A single tryptophan stands out in the mostly helical site examined here, on a WhiB family transcriptional regulator from Kocuria. The binder is an antibody Fv. All structures are modelled, and every statement about binding is a prediction from them, not a measurement.

Target: MSGGHDRLLRKLEEIQRQAPQAIPCRSSNSTAWITGTPQDTWYAQARCQSCPARIACATYAVDAREPAGVWGGLTPKERASLTTQRRRAELTKKEAAA

Starting Fv: VH: DVQLQESGPGLVKPSQSLSLTCSVTGYSITSNDQWNWIRQFPGNKLEWMGYIHTSGYIEYNPSLKNRVSITRDTSKNQFFLKLNSVTAEDTARYYCTRWEDFYYYWGQGTLVTVSA VL: DIVMTQSQKFMSTSVGDRVSITCKASQNVLLFLAWYQQKPGQSPKLLIYSSSKRQTGVPDRFTGSGSGTDFTLTINNMKSEDLADYFCQQQYDEPRTFGAGTKLELK

Modelled complex:
């Protein structure tokens, strides 16, 4: 898979060694990250703000184009927006070089 | 209301260690948050120093990791900054901060001067 | 380290104006960008997190926008109480670096 996946796994291992219970999406309320309701989405995004793996998680999900769930505090819509913006920037560079 | 208050010596000699305490009232530091230290130099430049997560997970600014340690005493609801081998370049106003969900709380800040 | 550049150190403005403060990251930081306001003698106050989300209690005349490397804080209908230093901070990678700040002044 991508380098983002490997970075996420290494970060999760580091956190697990120091503080096994630091990752909020592995809690008893883990379904809030995947249901997609406005209330659950807000809850998951809020809890991700302090997650030690937030950056690695969000980076992986954007790179892998994960279609669902809250990853690193980002919704599927937010992640899709970032992917679209990257493609438009690539087109602009190609047009400038042509 | 959550309140954060920095305390410690305002003057530290070069090569010694700077030690600061953040006392938290109105909220437990063992709840789901990041508890940070941030400093502001003369000229207003801000530098994030690191945090201790509620779970005990710690992250440091890589440029400081050999000199900095962040610890806590949950029974006193306090967390601490220790910065070793200080120089005049470490003179700054030191803030403790709480980062919870979408809310950020800052202490008043305490000025620490490093001078012979 | 990710370098955050606020190209204008000072901006002269008038009450009622629309003011735009820019911040550029040296690499892609996705949406992980915060804006702070600091008045003399006070600690910084969070205005905007995740590029465009207002912190509770922040007036809606403050708006944030951008993603990737280019970010803007806009103040619509500028008020005298908005005269302050404004800092951006990336929260994408450690260290979570700040811009050098932009000071808003009256013309």
């Amino acid at each position: 898979m991508s380098g983002g996946h490997d970075r996420l796994l290494r970060k999760l291992e580091e956190i697990q060694r120091q503080a096994p219970q630091a990752i909020p999406c592995r809690s008893s309320n883990s379904t809030a990250w995947i249901t997609g309701t406005p209330q659950d989405t807000w809850y998951a995004q809020a809890r991700c703000q302090s997650c030690p793996a937030r950056i690695a998680c969000a980076t992986y999900a954007v790179d892998a184009r994960e279609p669902a769930g809250v990853w690193g505090g980002l919704t599927p819509k937010e992640r899709a927006s970032l992917t679209t913006q990257r493609r438009r920037a690539e087109l602009t560079k190609k047009e400038a070089a042509a | 209301d959550v309140q954060l208050q920095e305390s410690g010596p305002g003057l530290v000699k070069p090569s010694q260690s700077l030690s600061l305490t953040c006392s938290v009232t109105g909220y437990s530091i063992t709840s789901n948050d990041q508890w940070n230290w941030i400093r502001q130099f003369p000229g207003n430049k801000l530098e994030w120093m690191g945090y201790i997560h509620t779970s005990g997970y710690i992250e440091y600014n890589p440029s400081l990791k050999n000199r900095v340690s962040i610890t806590r005493d949950t029974s006193k609801n306090q967390f601490f900054l220790k910065l070793n081998s200080v120089t005049a370049e470490d003179t700054a106003r030191y803030y403790c901060t709480r980062w919870e969900d979408f809310y950020y709380y800052w202490g008043q800040g305490t000025l620490v001067t490093v001078s012979a | 380290d990710i370098v955050m550049t606020q190209s204008q150190k000072f901006m002269s403005t008038s009450v009622g104006d629309r003011v735009s403060i820019t911040c550029k990251a040296s690499q892609n930081v996705l949406l992980f960008l915060a804006w702070y306001q600091q008045k003399p003698g006070q600690s910084p106050k969070l205005l905007i997190y995740s590029s465009s989300k207002r912190q509770t209690g922040v007036p809606d005349r403050f708006t944030g926008s951008g993603s990737g490397t280019d970010f803007t804080l806009t103040i619509n209908n500028m008020k005298s109480e908005d005269l302050a230093d404004y800092f951006c901070q990336q929260q994408y990678d450690e260290p979570r670096t700040f811009g050098a700040g932009t000071k808003l002044e009256l013309k």

Numbering is sequential along each chain. HC and LC mark the binder's heavy and light chains, and unprefixed residues belong to the target. The baseline is the best design so far, initially the starting Fv.

## Round 1

HC S55A + LC D93G improves predicted binding and becomes the baseline. In CDR-H2, alanine keeps serine's contact with A22 and adds Q21, suggesting that a small nonpolar group suits this spot. LC position 93, in CDR-L3, only grazes I55 before and after. The HC I58 backbone loses its hydrogen bond to Q18, but HC E59 no longer sits near the like-charged E14.

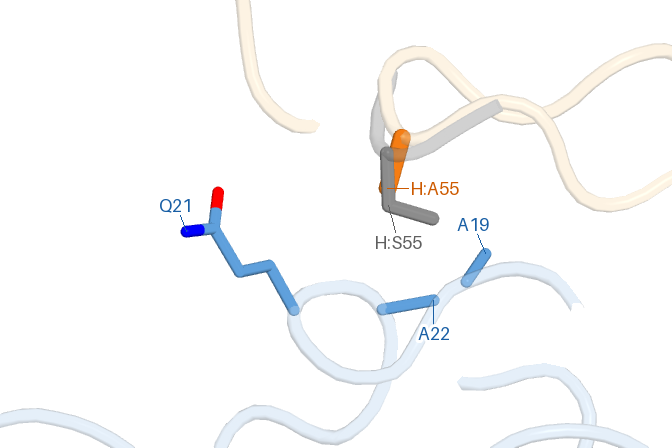
HC S55A beside A19, Q21 and A22, with the old side chain gray, the new one orange and target residues blue. The close-ups each come from a single predicted structure, whose polar contacts are dashed; only those that persist from model to model count as bonds in the text.

## Round 2

With HC D101W + LC L30N, the modelled interaction gets much weaker. In the baseline, HC D101 (CDR-H3) touches A46 and forms a salt bridge with R47, while LC L30 (CDR-L1) rests against A58 and L82. The variant cannot be placed reliably, so neither the added bulk nor the lost hydrophobic side chain can be singled out.

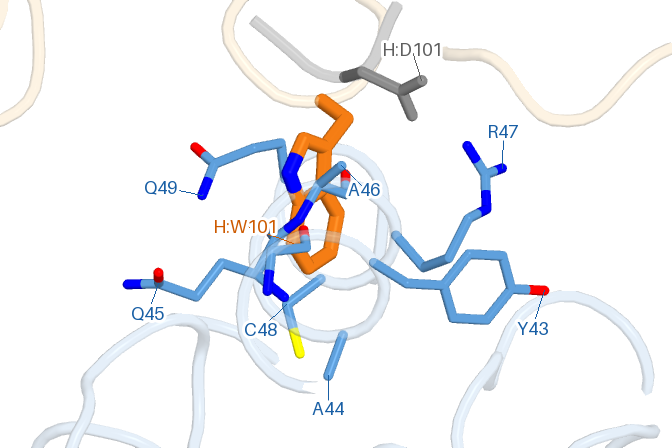
HC D101W laid onto the baseline pose, near W42, A46, R47 and Q49.

## Round 3

LC L30F + LC Y92R ranks lower. Phenylalanine retains A58 and L82 and also reaches T59. In CDR-L3, arginine gives up tyrosine's packing against I55 and its hydrogen bond to T59. A flexible, charged side chain is probably a poor cover for the nonpolar I55.

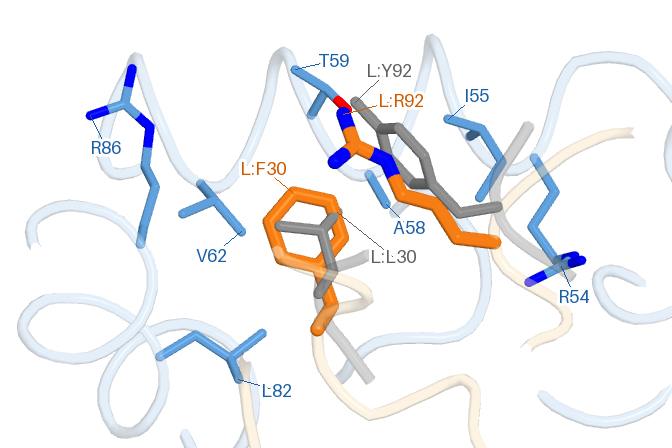
LC L30F and LC Y92R with I55, A58, T59 and L82.

## Round 4

Predicted binding is reduced by LC L30E + LC K53H. Glutamate keeps L82 and forms a salt bridge with R86, but leaves A58. In CDR-L2, the shorter, mostly neutral histidine loses lysine's salt bridge with E78. The new charge pair apparently does not make up for these losses.

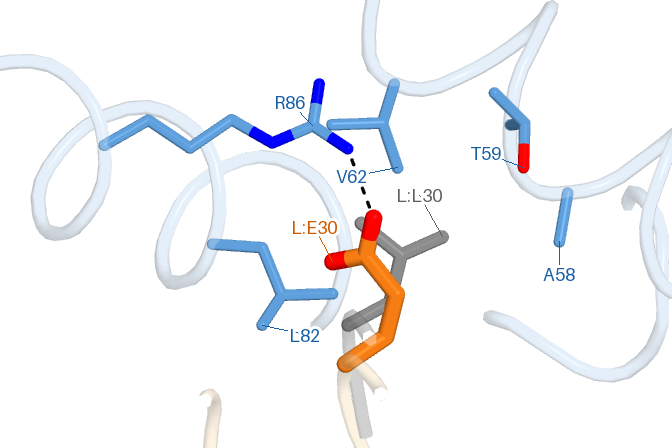
LC L30E near A58, L82 and R86.

## Round 5

HC A55V + LC L30M underperforms in silico. Both residues keep their partners, valine adds A19 and methionine adds V62, while HC W99 (CDR-H3) gains Q49. The contacts do not explain the decline.

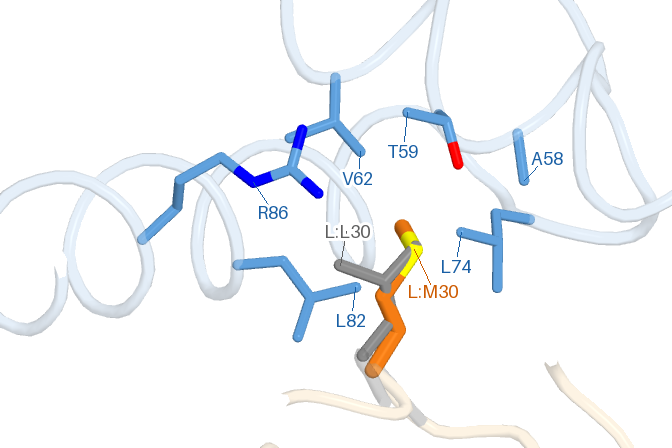
LC L30M among A58, V62 and L82.

## Round 6

HC Y57G + HC D101H + LC L31V ranks far lower, and its pose is uncertain. In the baseline, HC Y57 (CDR-H2) hydrogen-bonds to K11 and E14 and lies against E14, I15, Q18 and P52. Glycine can offer none of that side-chain surface, a plausible cause. However, the variant also replaces the aspartate paired with R47 and shortens LC L31 (CDR-L1), which meets E78 and L82.

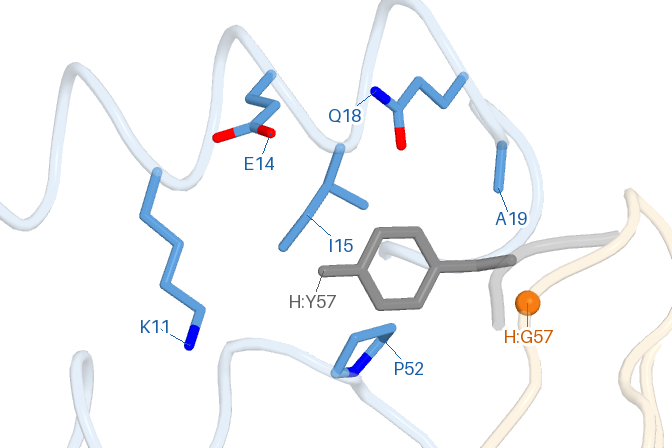
HC Y57G with K11, E14, I15, Q18 and P52.

## Round 7

The modelled interaction is much weaker with HC A55T + HC Y57R + LC L31Y, and no dependable pose emerges. Arginine replaces the aromatic ring with a positive charge where K11 lies nearby. The other mutations enlarge residues that already touch Q21 and A22, or E78 and L82. Repulsion and crowding are both possible.

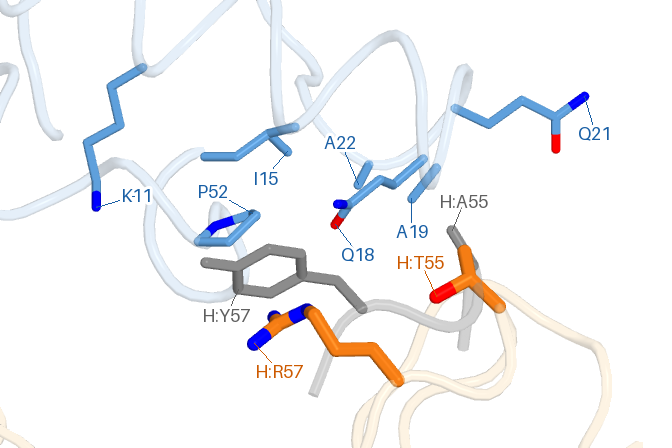
HC Y57R and HC A55T near K11, I15, Q18, Q21 and A22.

## Round 8

HC D33R + LC Y92F leaves predicted binding essentially unchanged, and the baseline stays. In CDR-H1, an aspartate that skims S50 becomes an arginine close to the like-charged R47. Phenylalanine loses the hydrogen bond to T59 but still covers I55, suggesting that the ring matters more than the hydroxyl.

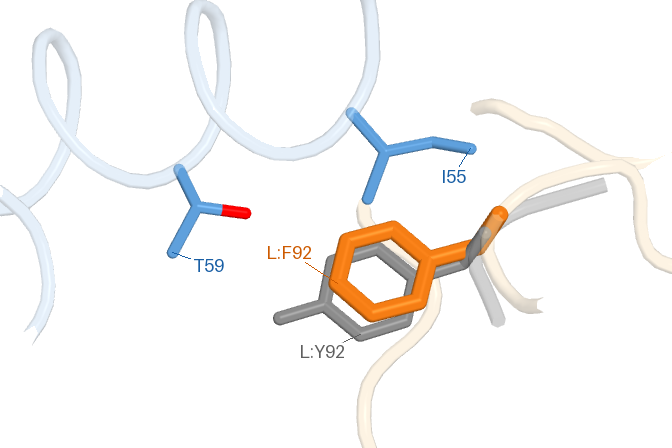
LC Y92F beside I55 and T59.

## Round 9

HC Y51I + LC L30V weakens the modelled interaction. HC position 51 (CDR-H2) loses its faint contact with P52, and the shorter valine holds L82 but no longer reaches A58. HC Q34 (CDR-H1) also loses its hydrogen bond to the S50 backbone. These small losses may add up.

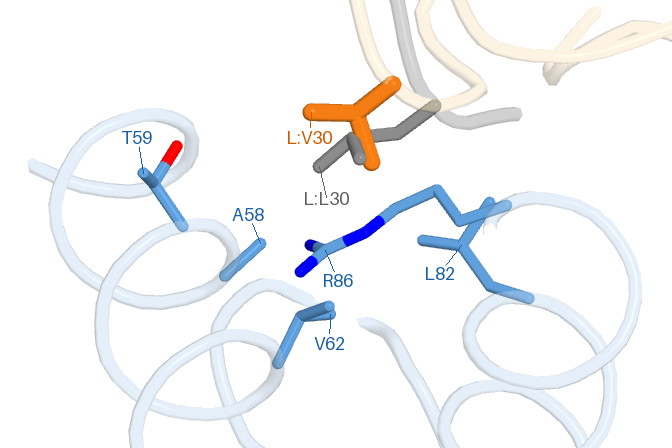
LC L30V near A58 and L82.

## Round 10

HC D101G + LC R96S outperforms the baseline in silico and replaces it. Glycine gives up the R47 salt bridge and only brushes A46 and Q49, while HC N32 (CDR-H1) gains a hydrogen bond to S50. In CDR-L3, serine makes no lasting contact but removes a positive charge beside R54. Relief of that repulsion may outweigh the lost salt bridge, though the mutations are not tested separately.

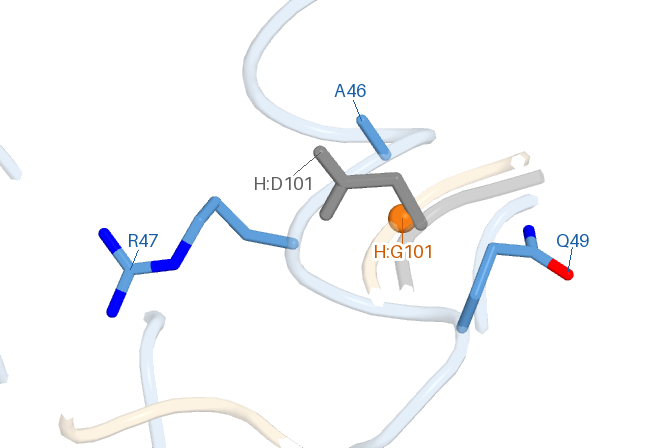
HC D101G with A46, R47 and Q49.

## Round 11

Predicted binding falls with HC S31T + HC Q34P + LC Y92P. HC position 31 (CDR-H1) loses its light contact with Q21 and R47. The prolines still touch S50 and I55, respectively, but lack the hydrogen bonds to the S50 backbone and T59. Bonds from HC N32 to R47 and S50, and from HC Y57 to E14, also disappear, perhaps because proline constrains the loops.

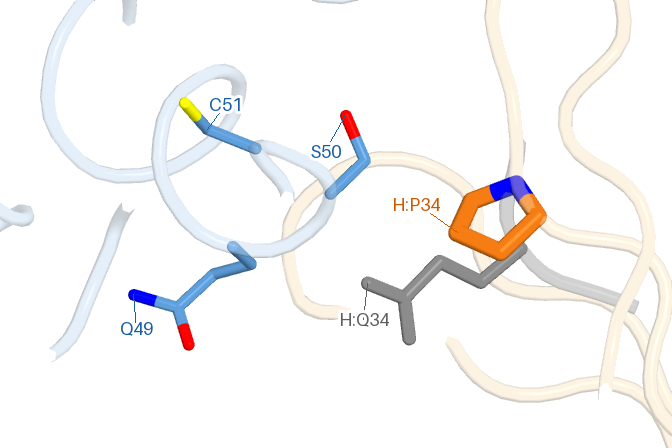
HC Q34P next to Q49, S50 and C51.

## Round 12

HC H53I + HC G101Q + LC Q91Y ranks far below the baseline. In CDR-H2, isoleucine keeps A22 and P52 but loses histidine's packing and hydrogen bond at S50. Glutamine contacts A46, and the CDR-L3 tyrosine preserves a backbone hydrogen bond to R54 while adding packing there. HC N32 trades its hold on R47 and its backbone bond to S50 for a bond to Q21. Disruption around R47 and S50 is a likely cost.

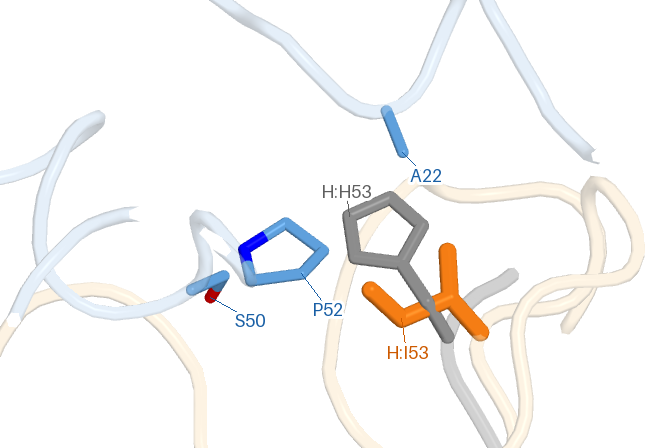
HC H53I with A22, S50 and P52.

## Round 13

The modelled interaction gets stronger with HC N32E + HC W35L + LC S96Y, which is carried forward. Glutamate exchanges asparagine's side-chain hydrogen bonds for a salt bridge with R47, keeping the packing there and its own backbone bond to S50. HC position 35 (CDR-H1) and LC position 96 make no persistent contact before or after. HC W99 gains Q49 as HC F102 loses it, and HC Q34 loosens from S50. The charge pair is the most evident explanation, though it is not isolated.

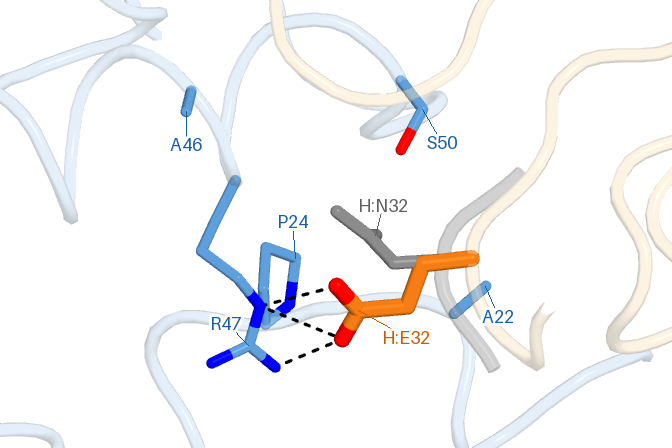
HC N32E near A46, R47 and S50.

## Round 14

HC E59W + HC F102L + LC L30M reduces predicted binding. In CDR-H2, tryptophan forfeits the K11 salt bridge and finds no stable partner. In CDR-H3, leucine touches A46 and Q49 but loses phenylalanine's contacts with W42 and Q45. Methionine extends from L82 to A58 and V62, and other residues pick up W42 and Q49. These gains seem insufficient, especially as CDR-H1 and CDR-H2 also shed contacts with S50, P52 and E14.

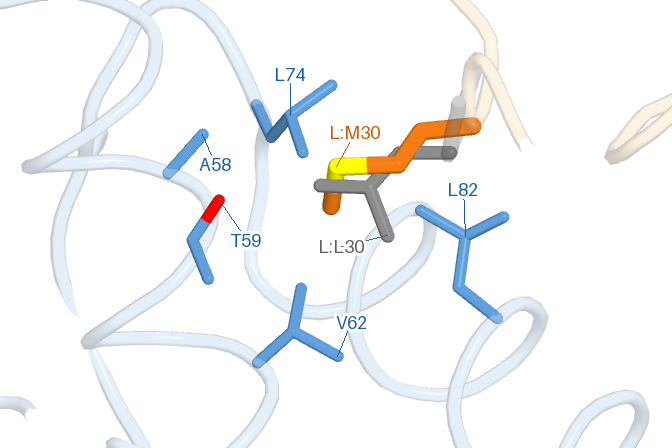
LC L30M with A58, V62, L74 and L82.

## Round 15

HC D33N + HC G101W + HC F102E underperforms the baseline in silico. Asparagine remains marginal at S50, while tryptophan spreads over W42, Y43 and A46. Glutamate touches and hydrogen-bonds to W42 but abandons Q45 and A46. Elsewhere, contacts with S50 return, HC E32 loses packing against R47, and HC E59 approaches the like-charged E14. A neighbouring aromatic ring apparently does not substitute for HC F102.

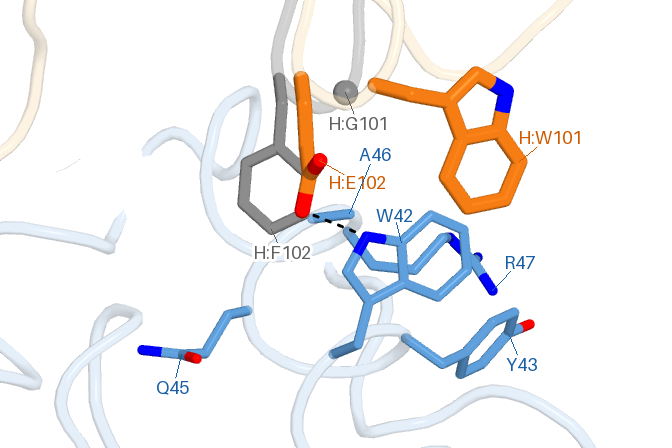
HC G101W and HC F102E beside W42, Y43, Q45 and A46.

## Round 16

HC Q34L + HC W99N ranks about level with the baseline and is not kept. Leucine settles against S50, which glutamine only grazes. Asparagine loses tryptophan's contact with Q49, which HC F102 regains, and LC F32 (CDR-L1) leaves I55. Gains and losses may cancel.

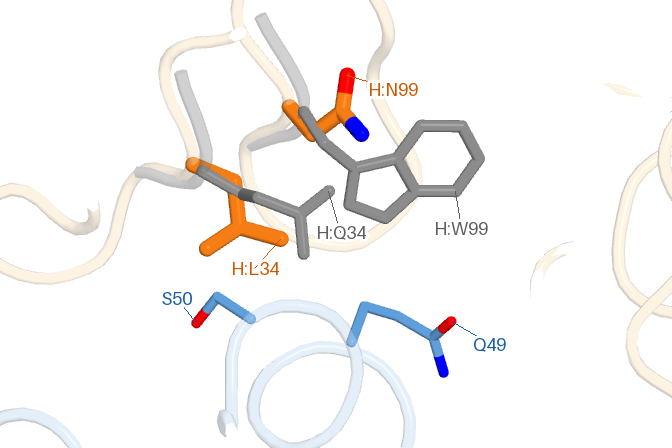
HC Q34L and HC W99N near Q49 and S50.

## Round 17

Predicted binding is improved by HC Q34L + LC E94Y, making it the baseline. Leucine again meets S50. In CDR-L3, a glutamate without a steady partner becomes a tyrosine lying against I55, and LC Y96 gains a hydrogen bond to R54. Q49 passes from HC W99 to HC F102, while LC F32 leaves R54 and I55. Comparison with round 16 points to the new tyrosine, although retaining HC W99 could also matter.

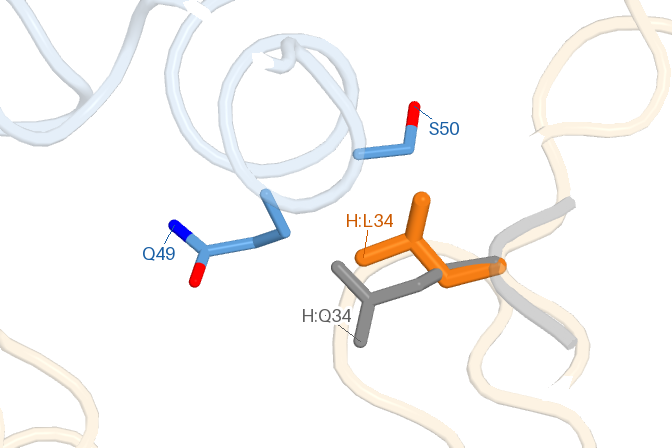
HC Q34L beside Q49 and S50.

## What the predictions favor

The round 17 design is the best overall, with a confidently modelled interface and much stronger predicted binding than the start. It carries HC N32E + Q34L + W35L + S55A + D101G and LC D93G + E94Y + R96Y.

Final Fv: VH: DVQLQESGPGLVKPSQSLSLTCSVTGYSITSEDLLNWIRQFPGNKLEWMGYIHTAGYIEYNPSLKNRVSITRDTSKNQFFLKLNSVTAEDTARYYCTRWEGFYYYWGQGTLVTVSA VL: DIVMTQSQKFMSTSVGDRVSITCKASQNVLLFLAWYQQKPGQSPKLLIYSSSKRQTGVPDRFTGSGSGTDFTLTINNMKSEDLADYFCQQQYGYPYTFGAGTKLELK

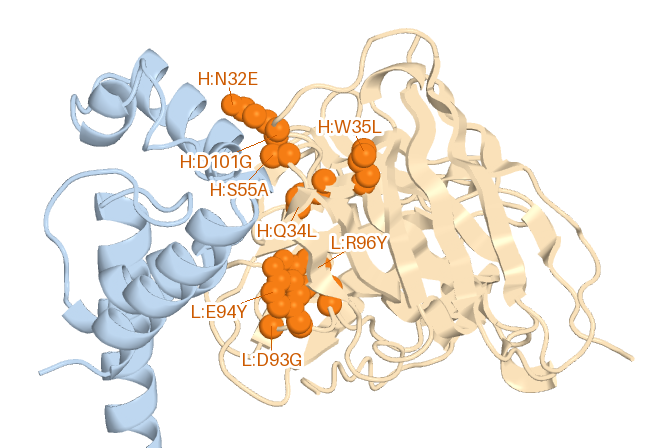
The final complex, with the target pale blue, the binder pale orange and side chains that differ from the start as orange spheres.

Because mutations always come in groups, preferences at single positions are inferences. The predictions favor aromatic residues on the main packing surfaces: HC Y57 over I15, Q18 and P52, HC F102 against W42, Q45 and A46, and LC Y92 and LC Y94 at I55. HC H53 covers A22, S50 and P52, with HC L34 also at S50. LC L30, LC L31 and LC F32 supply hydrophobic contact with A58, L74 and L82.

Complementary charges accompany this packing: HC E32 with R47, HC E59 with K11, and LC K53 with E78. R54 takes hydrogen bonds from neutral partners, LC Y96 and the LC Q91 backbone. Small residues fare best at HC positions 55 and 101.

The models argue against a positive charge beside R54, against losing the rings at HC positions 53, 57 and 102 or LC position 92, and against replacing LC L30. Every variant that changes this leucine ranks lower, even when the new side chain touches more of the target.